Mutating a minibinder against a Fur family regulator

The target is a bacterial Fur family transcriptional regulator.

Target sequence: MDVQATSSGEDRLRAALEASGHRHTAQRAAIYRYLRSVTTHPTADEIFTQVREVLPDISLATVYKALEAFVEAGVARKLTLGGGPARYDGRTDDHDHARCLKCGKVRDVVGEHDSGLIRGLRSDDGFEIIDYRLELIGYCRDCRS

Starting binder sequence: QKLSDEEMYEAFKLWLRDSDDEDGEPIGFFSEEILREWFENDGKNENSEMYKEIKKYIKKLKQ

Predicted structure:
Amino acid sequence: MDVQATSSGEDRLRAALEASGHRHTAQRAAIYRYLRSVTTHPTADEIFTQVREVLPDISLATVYKALEAFVEAGVARKLTLGGGPARYDGRTDDHDHARCLKCGKVRDVVGEHDSGLIRGLRSDDGFEIIDYRLELIGYCRDCRS
Amino acid sequence: QKLSDEEMYEAFKLWLRDSDDEDGEPIGFFSEEILREWFENDGKNENSEMYKEIKKYIKKLKQ
């Protein structure tokens, strides 16, 4: 049982929010706790729906503001894959995602990058390419035949 | 009857301002770019909770 990982996550949230000028509140802690508990990379609507089961009085505006505060504080990542509403990831380490073309679900992808991928890329405009992020696309378990 | 996208965006900002009363940053804390992003991605999507909230808010304003 890894109690330190759970405690570290909440302590990190408070410290990061305060360092970026945002308030740490019980509502924000609950939103963050949910976000950290899933790998589905939910939209703000999905987060709102789930969190209001625990906090019935929470407003949708509170959820949007909390998510933006988390992103600004560096404790969450906003994913804008393939258009549509933004999705949020409570993990900030670099990793790839796959998006379902039918339902829009986003899932973490396990595996390692080919370290040579960037070397084959060039920009006609002289853009310096220093990194990349893969958007993998396909069909989730529910949407594949 | 049907509001333009800019009218909807202004209603969205009023809804957000009126929703922001206790826990969060005031609406002016967020850049126009961020507010536009929220609206374009969610507030214009009639299946989203945000769209439904904005439409309900507009009805309330007309009373």

All structures and outcomes here are computed predictions rather than measurements, and real binding may differ.

Step 1 applies Glu22Asp + Phe29Lys to the starting binder, and the result ranks better. In the loop after binder helix 1, Glu22 only grazes target Arg23, whereas Asp22 hydrogen-bonds to it through the binder backbone. Lys29 gives up the phenylalanine's packing against target His22, while binder Asp23 gains contact with target Thr25, Gln27 and Thr62. The loop may be better seated overall. This design becomes the template, the running best on which further mutations are made.

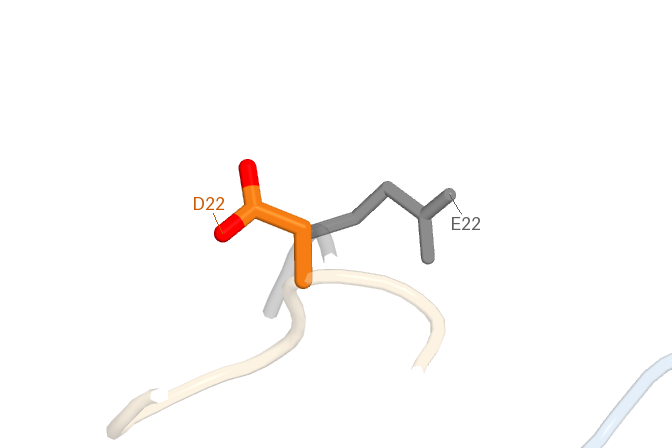
Glu22Asp, with the old side chain gray and the new one orange; target residues, blue in close-ups, are too distant to appear here. Each close-up shows one of several predicted models, with close polar atoms joined by dashes; only those that persist from model to model count as bonds in the text.

Step 2, Gly28Ser + Ile34Thr + Asn41Arg + Glu49Leu, scores above the template. On helix 2, Thr34 rests against target Glu68, which Ile34 hardly reaches. Arg41 trades the asparagine's contact with target Pro85 for packing on Thr80 and hydrogen bonds to the backbone of Gly82 and Gly84, a natural role for a long hydrogen-bond donor. On helix 3, Leu49 loses a salt bridge to target Arg52 but stays against Asp45 and Phe48, perhaps relieving repulsion between acids. No mutation is isolated, and all four carry forward.

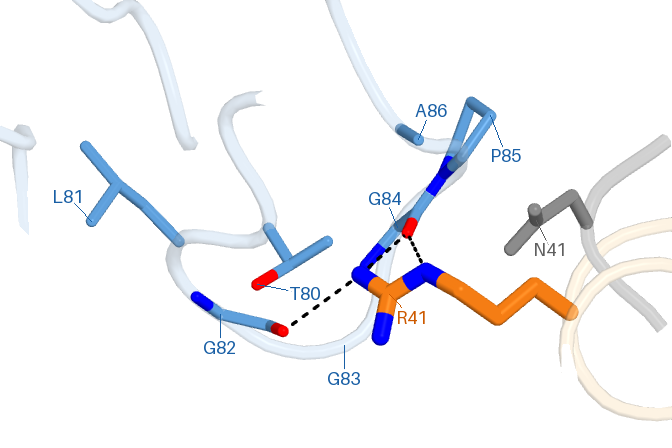
Asn41Arg beside the target loop from Thr80 to Ala86.

In step 3, Asp23Ile + Met50Ala ranks far worse. Binder Asp23 forms salt bridges with target Arg28 and Lys65, which isoleucine cannot do; it lies against Thr25 and Gln27 instead. On helix 3, the short Ala50 scarcely reaches target Tyr64, where methionine packs. Lost charge pairing, lost packing or both could be responsible. The template stands.

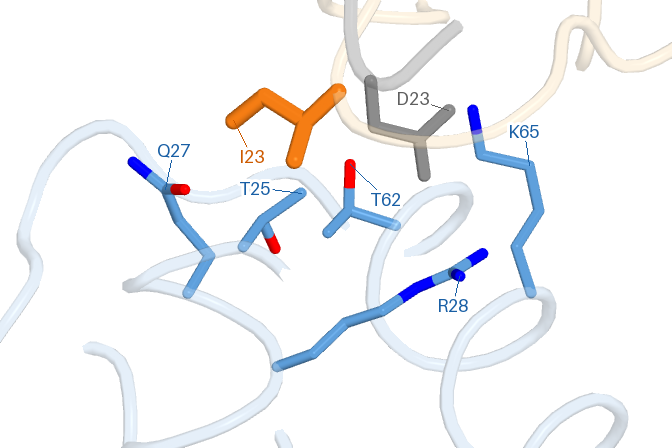
Asp23Ile with target Thr25, Gln27, Arg28 and Lys65.

Step 4 introduces Trp15Met + Asp20Tyr + Gly24Trp + Glu25Asp and underperforms heavily in silico. Met15, on helix 1, loses the tryptophan's hydrophobic contact with target Leu60. In the loop, the shorter Asp25 keeps its bonds to target His22 and Arg28 but loses the packing on His22 and its backbone hydrogen bond to Lys65. The new rings at binder positions 20 and 24 find no firm contact in return. None is kept.

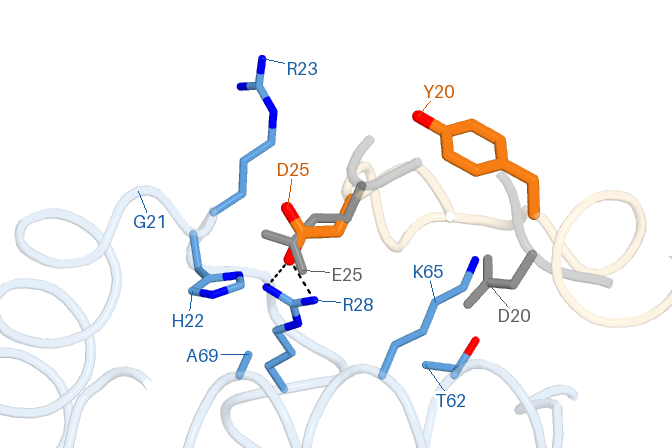
Glu25Asp and Asp20Tyr near target His22, Arg23, Arg28 and Lys65.

Step 5, Glu25Asp + Trp38Phe, is predicted to weaken binding greatly. Asp25 again lacks the backbone hydrogen bond to target Lys65, although it still engages His22 and Arg28. On helix 2, Phe38 covers target Tyr64 and Glu68 but loses Lys65 and, having no indole NH, cannot hydrogen-bond to Glu68. Both changes are conservative, so side-chain reach may matter at one or both sites. The template is unchanged.

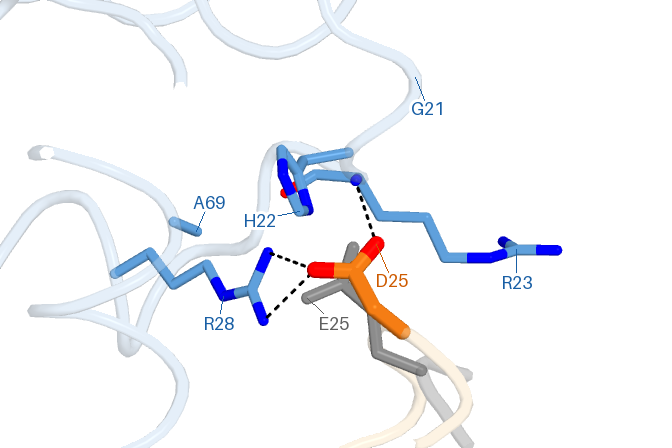
Glu25Asp with target Gly21, His22, Arg23 and Arg28.

With Met8Gln + Asp20Pro + Gly24Asp + Lys55Gln, step 6 outperforms the template in silico. Binder Asp20 only brushes target Ala61 and Lys65, whereas Pro20 sits against Ser59 and hydrogen-bonds to it through the binder backbone. Nearby, binder Asp21 gains a salt bridge to target Lys65, and binder Asp22 and Asp23 settle against target Gln27 and Arg28. Proline may steady this acidic loop against a basic surface. Gln8 and Gln55 make no lasting contact, Asp24 stays marginal, and binder Trp38 loses its hydrogen bond to target Glu68. All four mutations enter the template.

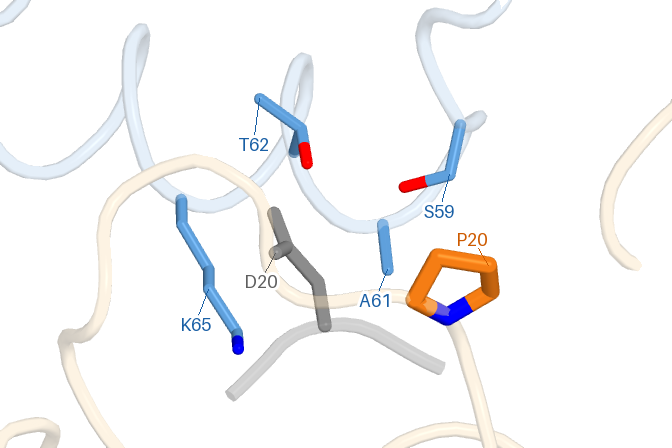
Asp20Pro with target Ser59, Ala61, Thr62 and Lys65.

Step 7, Phe30Tyr + Lys62Leu, scores below the template. Loop residue Tyr30 keeps the ring's packing on target His22, Lys65 and Glu68, and adds hydrogen bonds to Arg28 and the Lys65 backbone. However, binder Pro20, Asp22 and Asp23 lose interactions with target Ser59, Gln27 and Arg28, which may offset the gain. Position 62, on helix 3, has no stable contact either way, so contacts cannot show its share. Both are dropped.

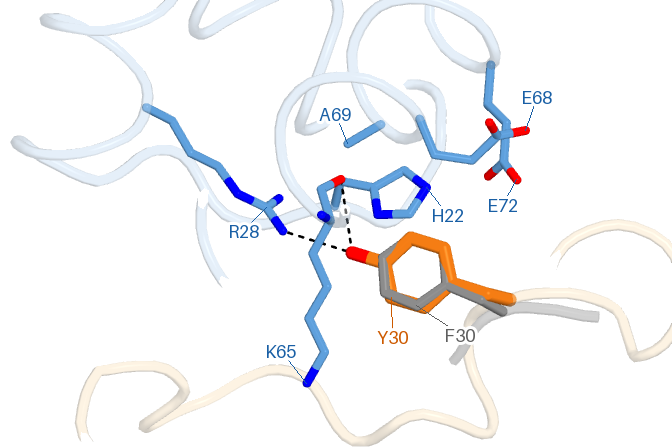
Phe30Tyr among target His22, Arg28, Lys65 and Glu68.

Step 8 makes Asp21Tyr + Asp23Tyr + Phe30Gln + Trp38Lys and ranks far worse. The tyrosines remove salt bridges to target Lys65 and Arg28, with Tyr21 moving to Asp57 and Tyr23 finding no partner. Aromatic packing on the target helix gives way to polar contacts: binder Gln30 hydrogen-bonds to target Glu72, and binder Lys38 pairs with target Glu68 and Glu72. The pose shifts, and the new charge pairs apparently cannot replace what is lost. The template stays.

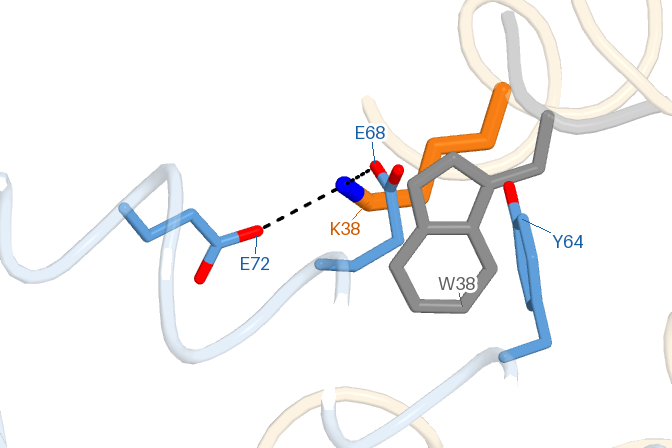
Trp38Lys with target Tyr64, Glu68 and Glu72, the old binder overlaid on the new pose.

In step 9, Gln8Met + Leu14Glu + Arg41Asn + Leu49Glu scores far below the template. Asn41 loses the arginine's hold on target Thr80, Gly82 and Gly84 and only skims Pro85. Glu49 loses packing on target Phe48 and puts a negative charge beside Asp45. Binder positions 8 and 14 make no stable contact before or after. This fits a role for Arg41, Leu49 or both in step 2, without separating them. Nothing carries forward.

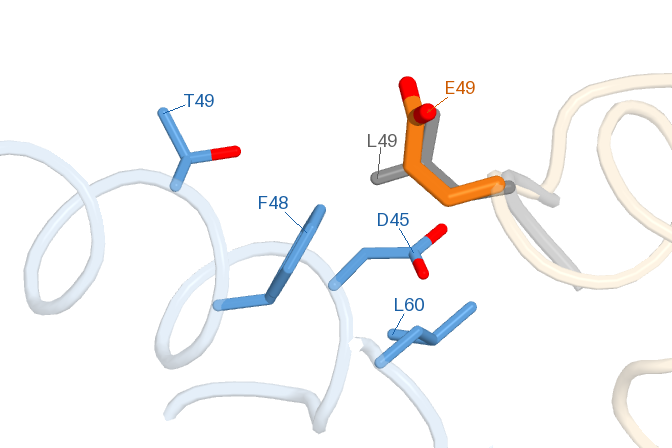
Leu49Glu with target Asp45, Phe48, Thr49 and Leu60.

Step 10, Leu16Lys + Asp23Thr + Lys29Gln + Asn45Asp, is predicted to weaken binding sharply. Thr23 touches target Arg23 but lacks the aspartate's salt bridge to Arg28. On helix 1, Lys16 exchanges the leucine's nonpolar contact with target Ala61 for one with the like-charged Lys65. Gln29 retains the hydrogen bond to the target Gly21 backbone, and binder position 45 remains unengaged. A poorer charge match to this basic patch is a plausible cause. The set is discarded.

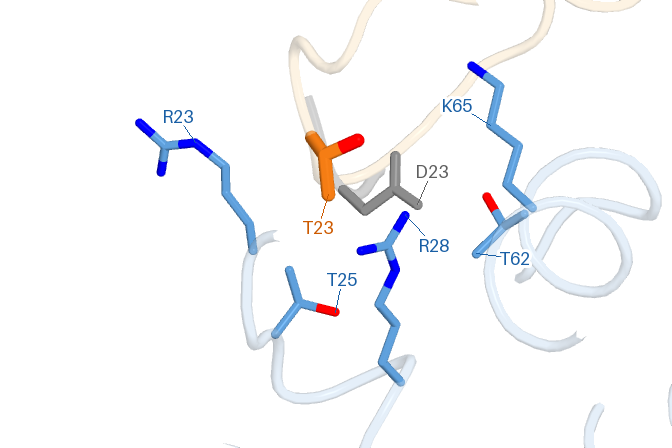
Asp23Thr with target Arg23, Thr25, Arg28 and Lys65.

Step 11 brings Asp22Pro + Phe30His + Thr34Tyr + Met50Val, which ranks far worse. In the template, these positions span the interface, reaching target Gln27, His22, Lys65, Glu68 and Tyr64. The mutant cannot be placed reliably on the target, so there are no new contacts to explain the result. The template is retained.

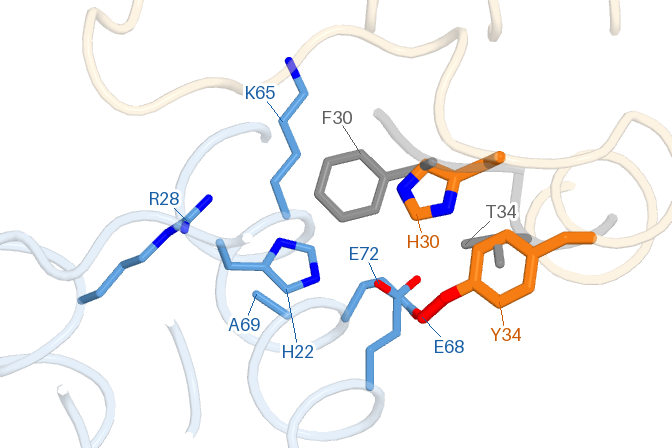
Phe30His and Thr34Tyr with target His22, Lys65, Glu68 and Glu72.

Pro20Leu + Glu37Trp, in step 12, underperforms in silico. Leu20 loses the proline's contact with target Ser59, and the adjoining binder aspartates lose interactions gained in step 6, consistent with proline organizing the loop. On helix 2, Trp37 spreads over target Lys78, Thr80 and Ala86 but forfeits the glutamate's salt bridge to Lys78. Neither mutation is adopted.

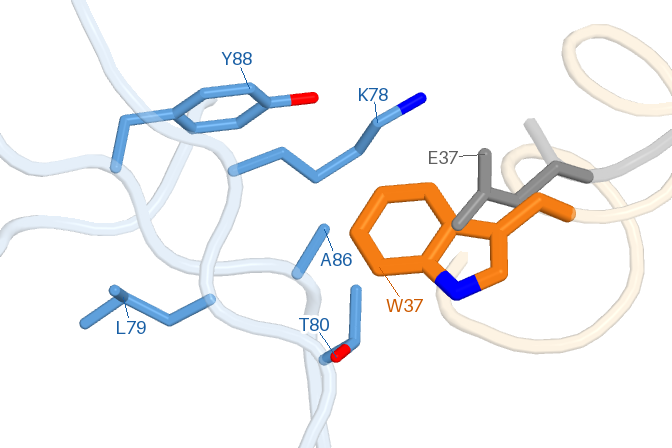
Glu37Trp with target Lys78, Thr80 and Ala86.

Step 13, Glu25Asn + Phe30His, ranks worse. Binder Glu25 ties together target His22, Arg23, Arg28 and Lys65, while the shorter, neutral Asn25 holds none of them. His30 keeps target Lys65 but loses the phenylalanine's packing on His22 and Glu68. Both changes probably loosen the same patch, and the template stands.

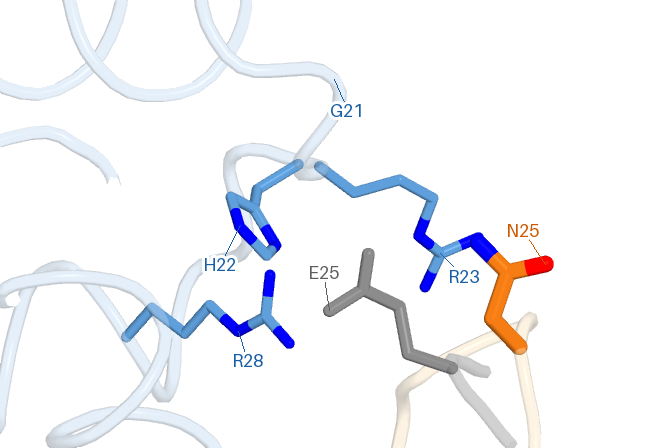
Glu25Asn with target Gly21, His22, Arg23 and Arg28.

In step 14, Lys29Arg + Leu49Ile scores about level with the template. Arg29 hydrogen-bonds to the target Gly21 backbone just as lysine does. Ile49 preserves the leucine's contacts with target Asp45 and Phe48 and also reaches Leu60. Similar chemistry appears to do a similar job at both sites, and the template is not replaced.

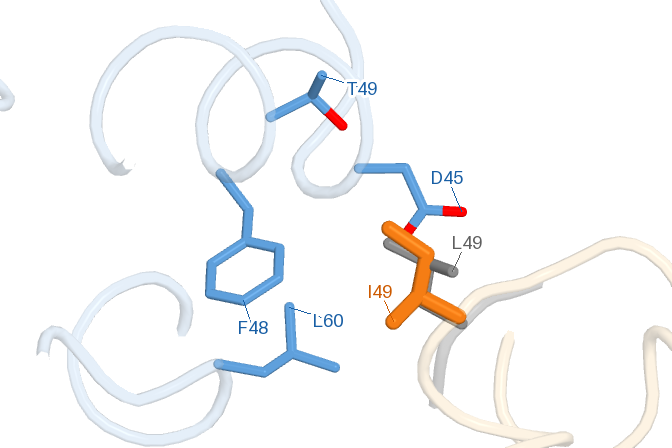
Leu49Ile with target Asp45, Phe48, Thr49 and Leu60.

Step 15, Ser19Tyr + Lys29Gln + Trp38Ile + Ser48Arg, is predicted to weaken binding. Both loop serines are marginal, and their replacements add contacts: Tyr19 with target Ser59, Ala61 and Lys65, and Arg48 with target Pro85 and, by a salt bridge, Asp45. Yet the smaller Ile38 loses target Lys65, and Gln29 loses the bond to target Gly21. Binder Pro20 and Asp21 also lose their links to target Ser59 and Lys65, possibly because Tyr19 competes for that surface. None is kept.

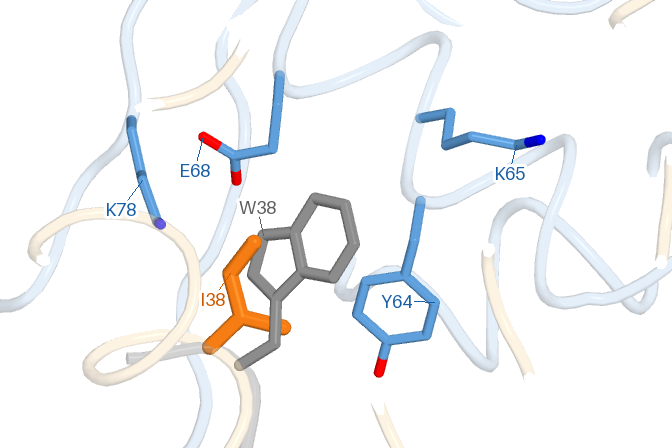
Trp38Ile with target Tyr64, Lys65, Glu68 and Lys78.

Step 16 combines Lys29Arg + Phe30Tyr + Glu37Asp + Leu49Lys and ranks about the same. Arg29 moves from target Gly21 to Ser20, His22 and a salt bridge with Glu72, and Tyr30 adds a hydrogen bond to target Arg28. Asp37 still pairs with target Lys78, and Lys49 lies on target Asp45 and Phe48, presumably using its aliphatic stem as leucine would. The added polar contacts bring no clear net gain, so the template stays.

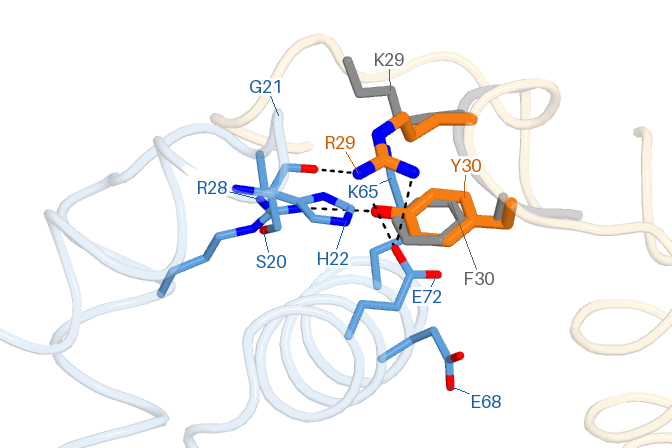
Phe30Tyr and Lys29Arg with target Ser20, His22, Arg28, Lys65 and Glu72.

The best design is the one from step 6, which ranks far better than the start and has a confidently predicted interface. It carries Met8Gln + Asp20Pro + Glu22Asp + Gly24Asp + Gly28Ser + Phe29Lys + Ile34Thr + Asn41Arg + Glu49Leu + Lys55Gln.

Final binder sequence: QKLSDEEQYEAFKLWLRDSPDDDDEPISKFSEETLREWFERDGKNENSLMYKEIQKYIKKLKQ

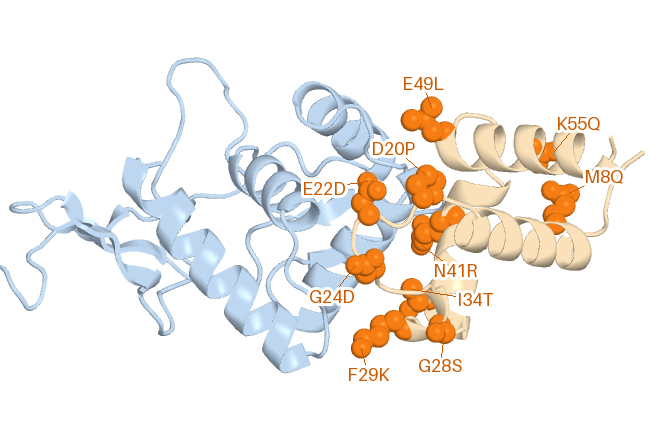
The final complex, with the target pale blue, the binder pale orange and side chains that differ from the start as orange spheres.

Because mutations always come in groups, preferences at single positions are inferences. The predictions favor an acidic binder loop against the target's basic patch: Asp21 facing target Lys65, and Asp23 and a full-length Glu25 facing target Arg28, with binder Pro20 beside target Ser59. They also favor broad packing on target Tyr64, Lys65 and Glu68 by binder Phe30, Thr34, Trp38 and Met50, with binder Trp15 and Leu16 covering target Leu60 and Ala61.

Further along the binder, the favored designs have an acid at 37 for target Lys78, arginine at 41 for the target's glycine-rich loop, and an aliphatic stretch at 49 over target Phe48, where leucine, isoleucine and lysine all appear acceptable. The predictions disfavor designs that neutralize binder Asp21, Asp23 or Glu25, shorten Glu25, shrink Trp38 or Met50, or put histidine or glutamine at 30. Extra bulk or new salt bridges are best avoided when they come at the expense of the acidic loop's seating or the aromatic packing.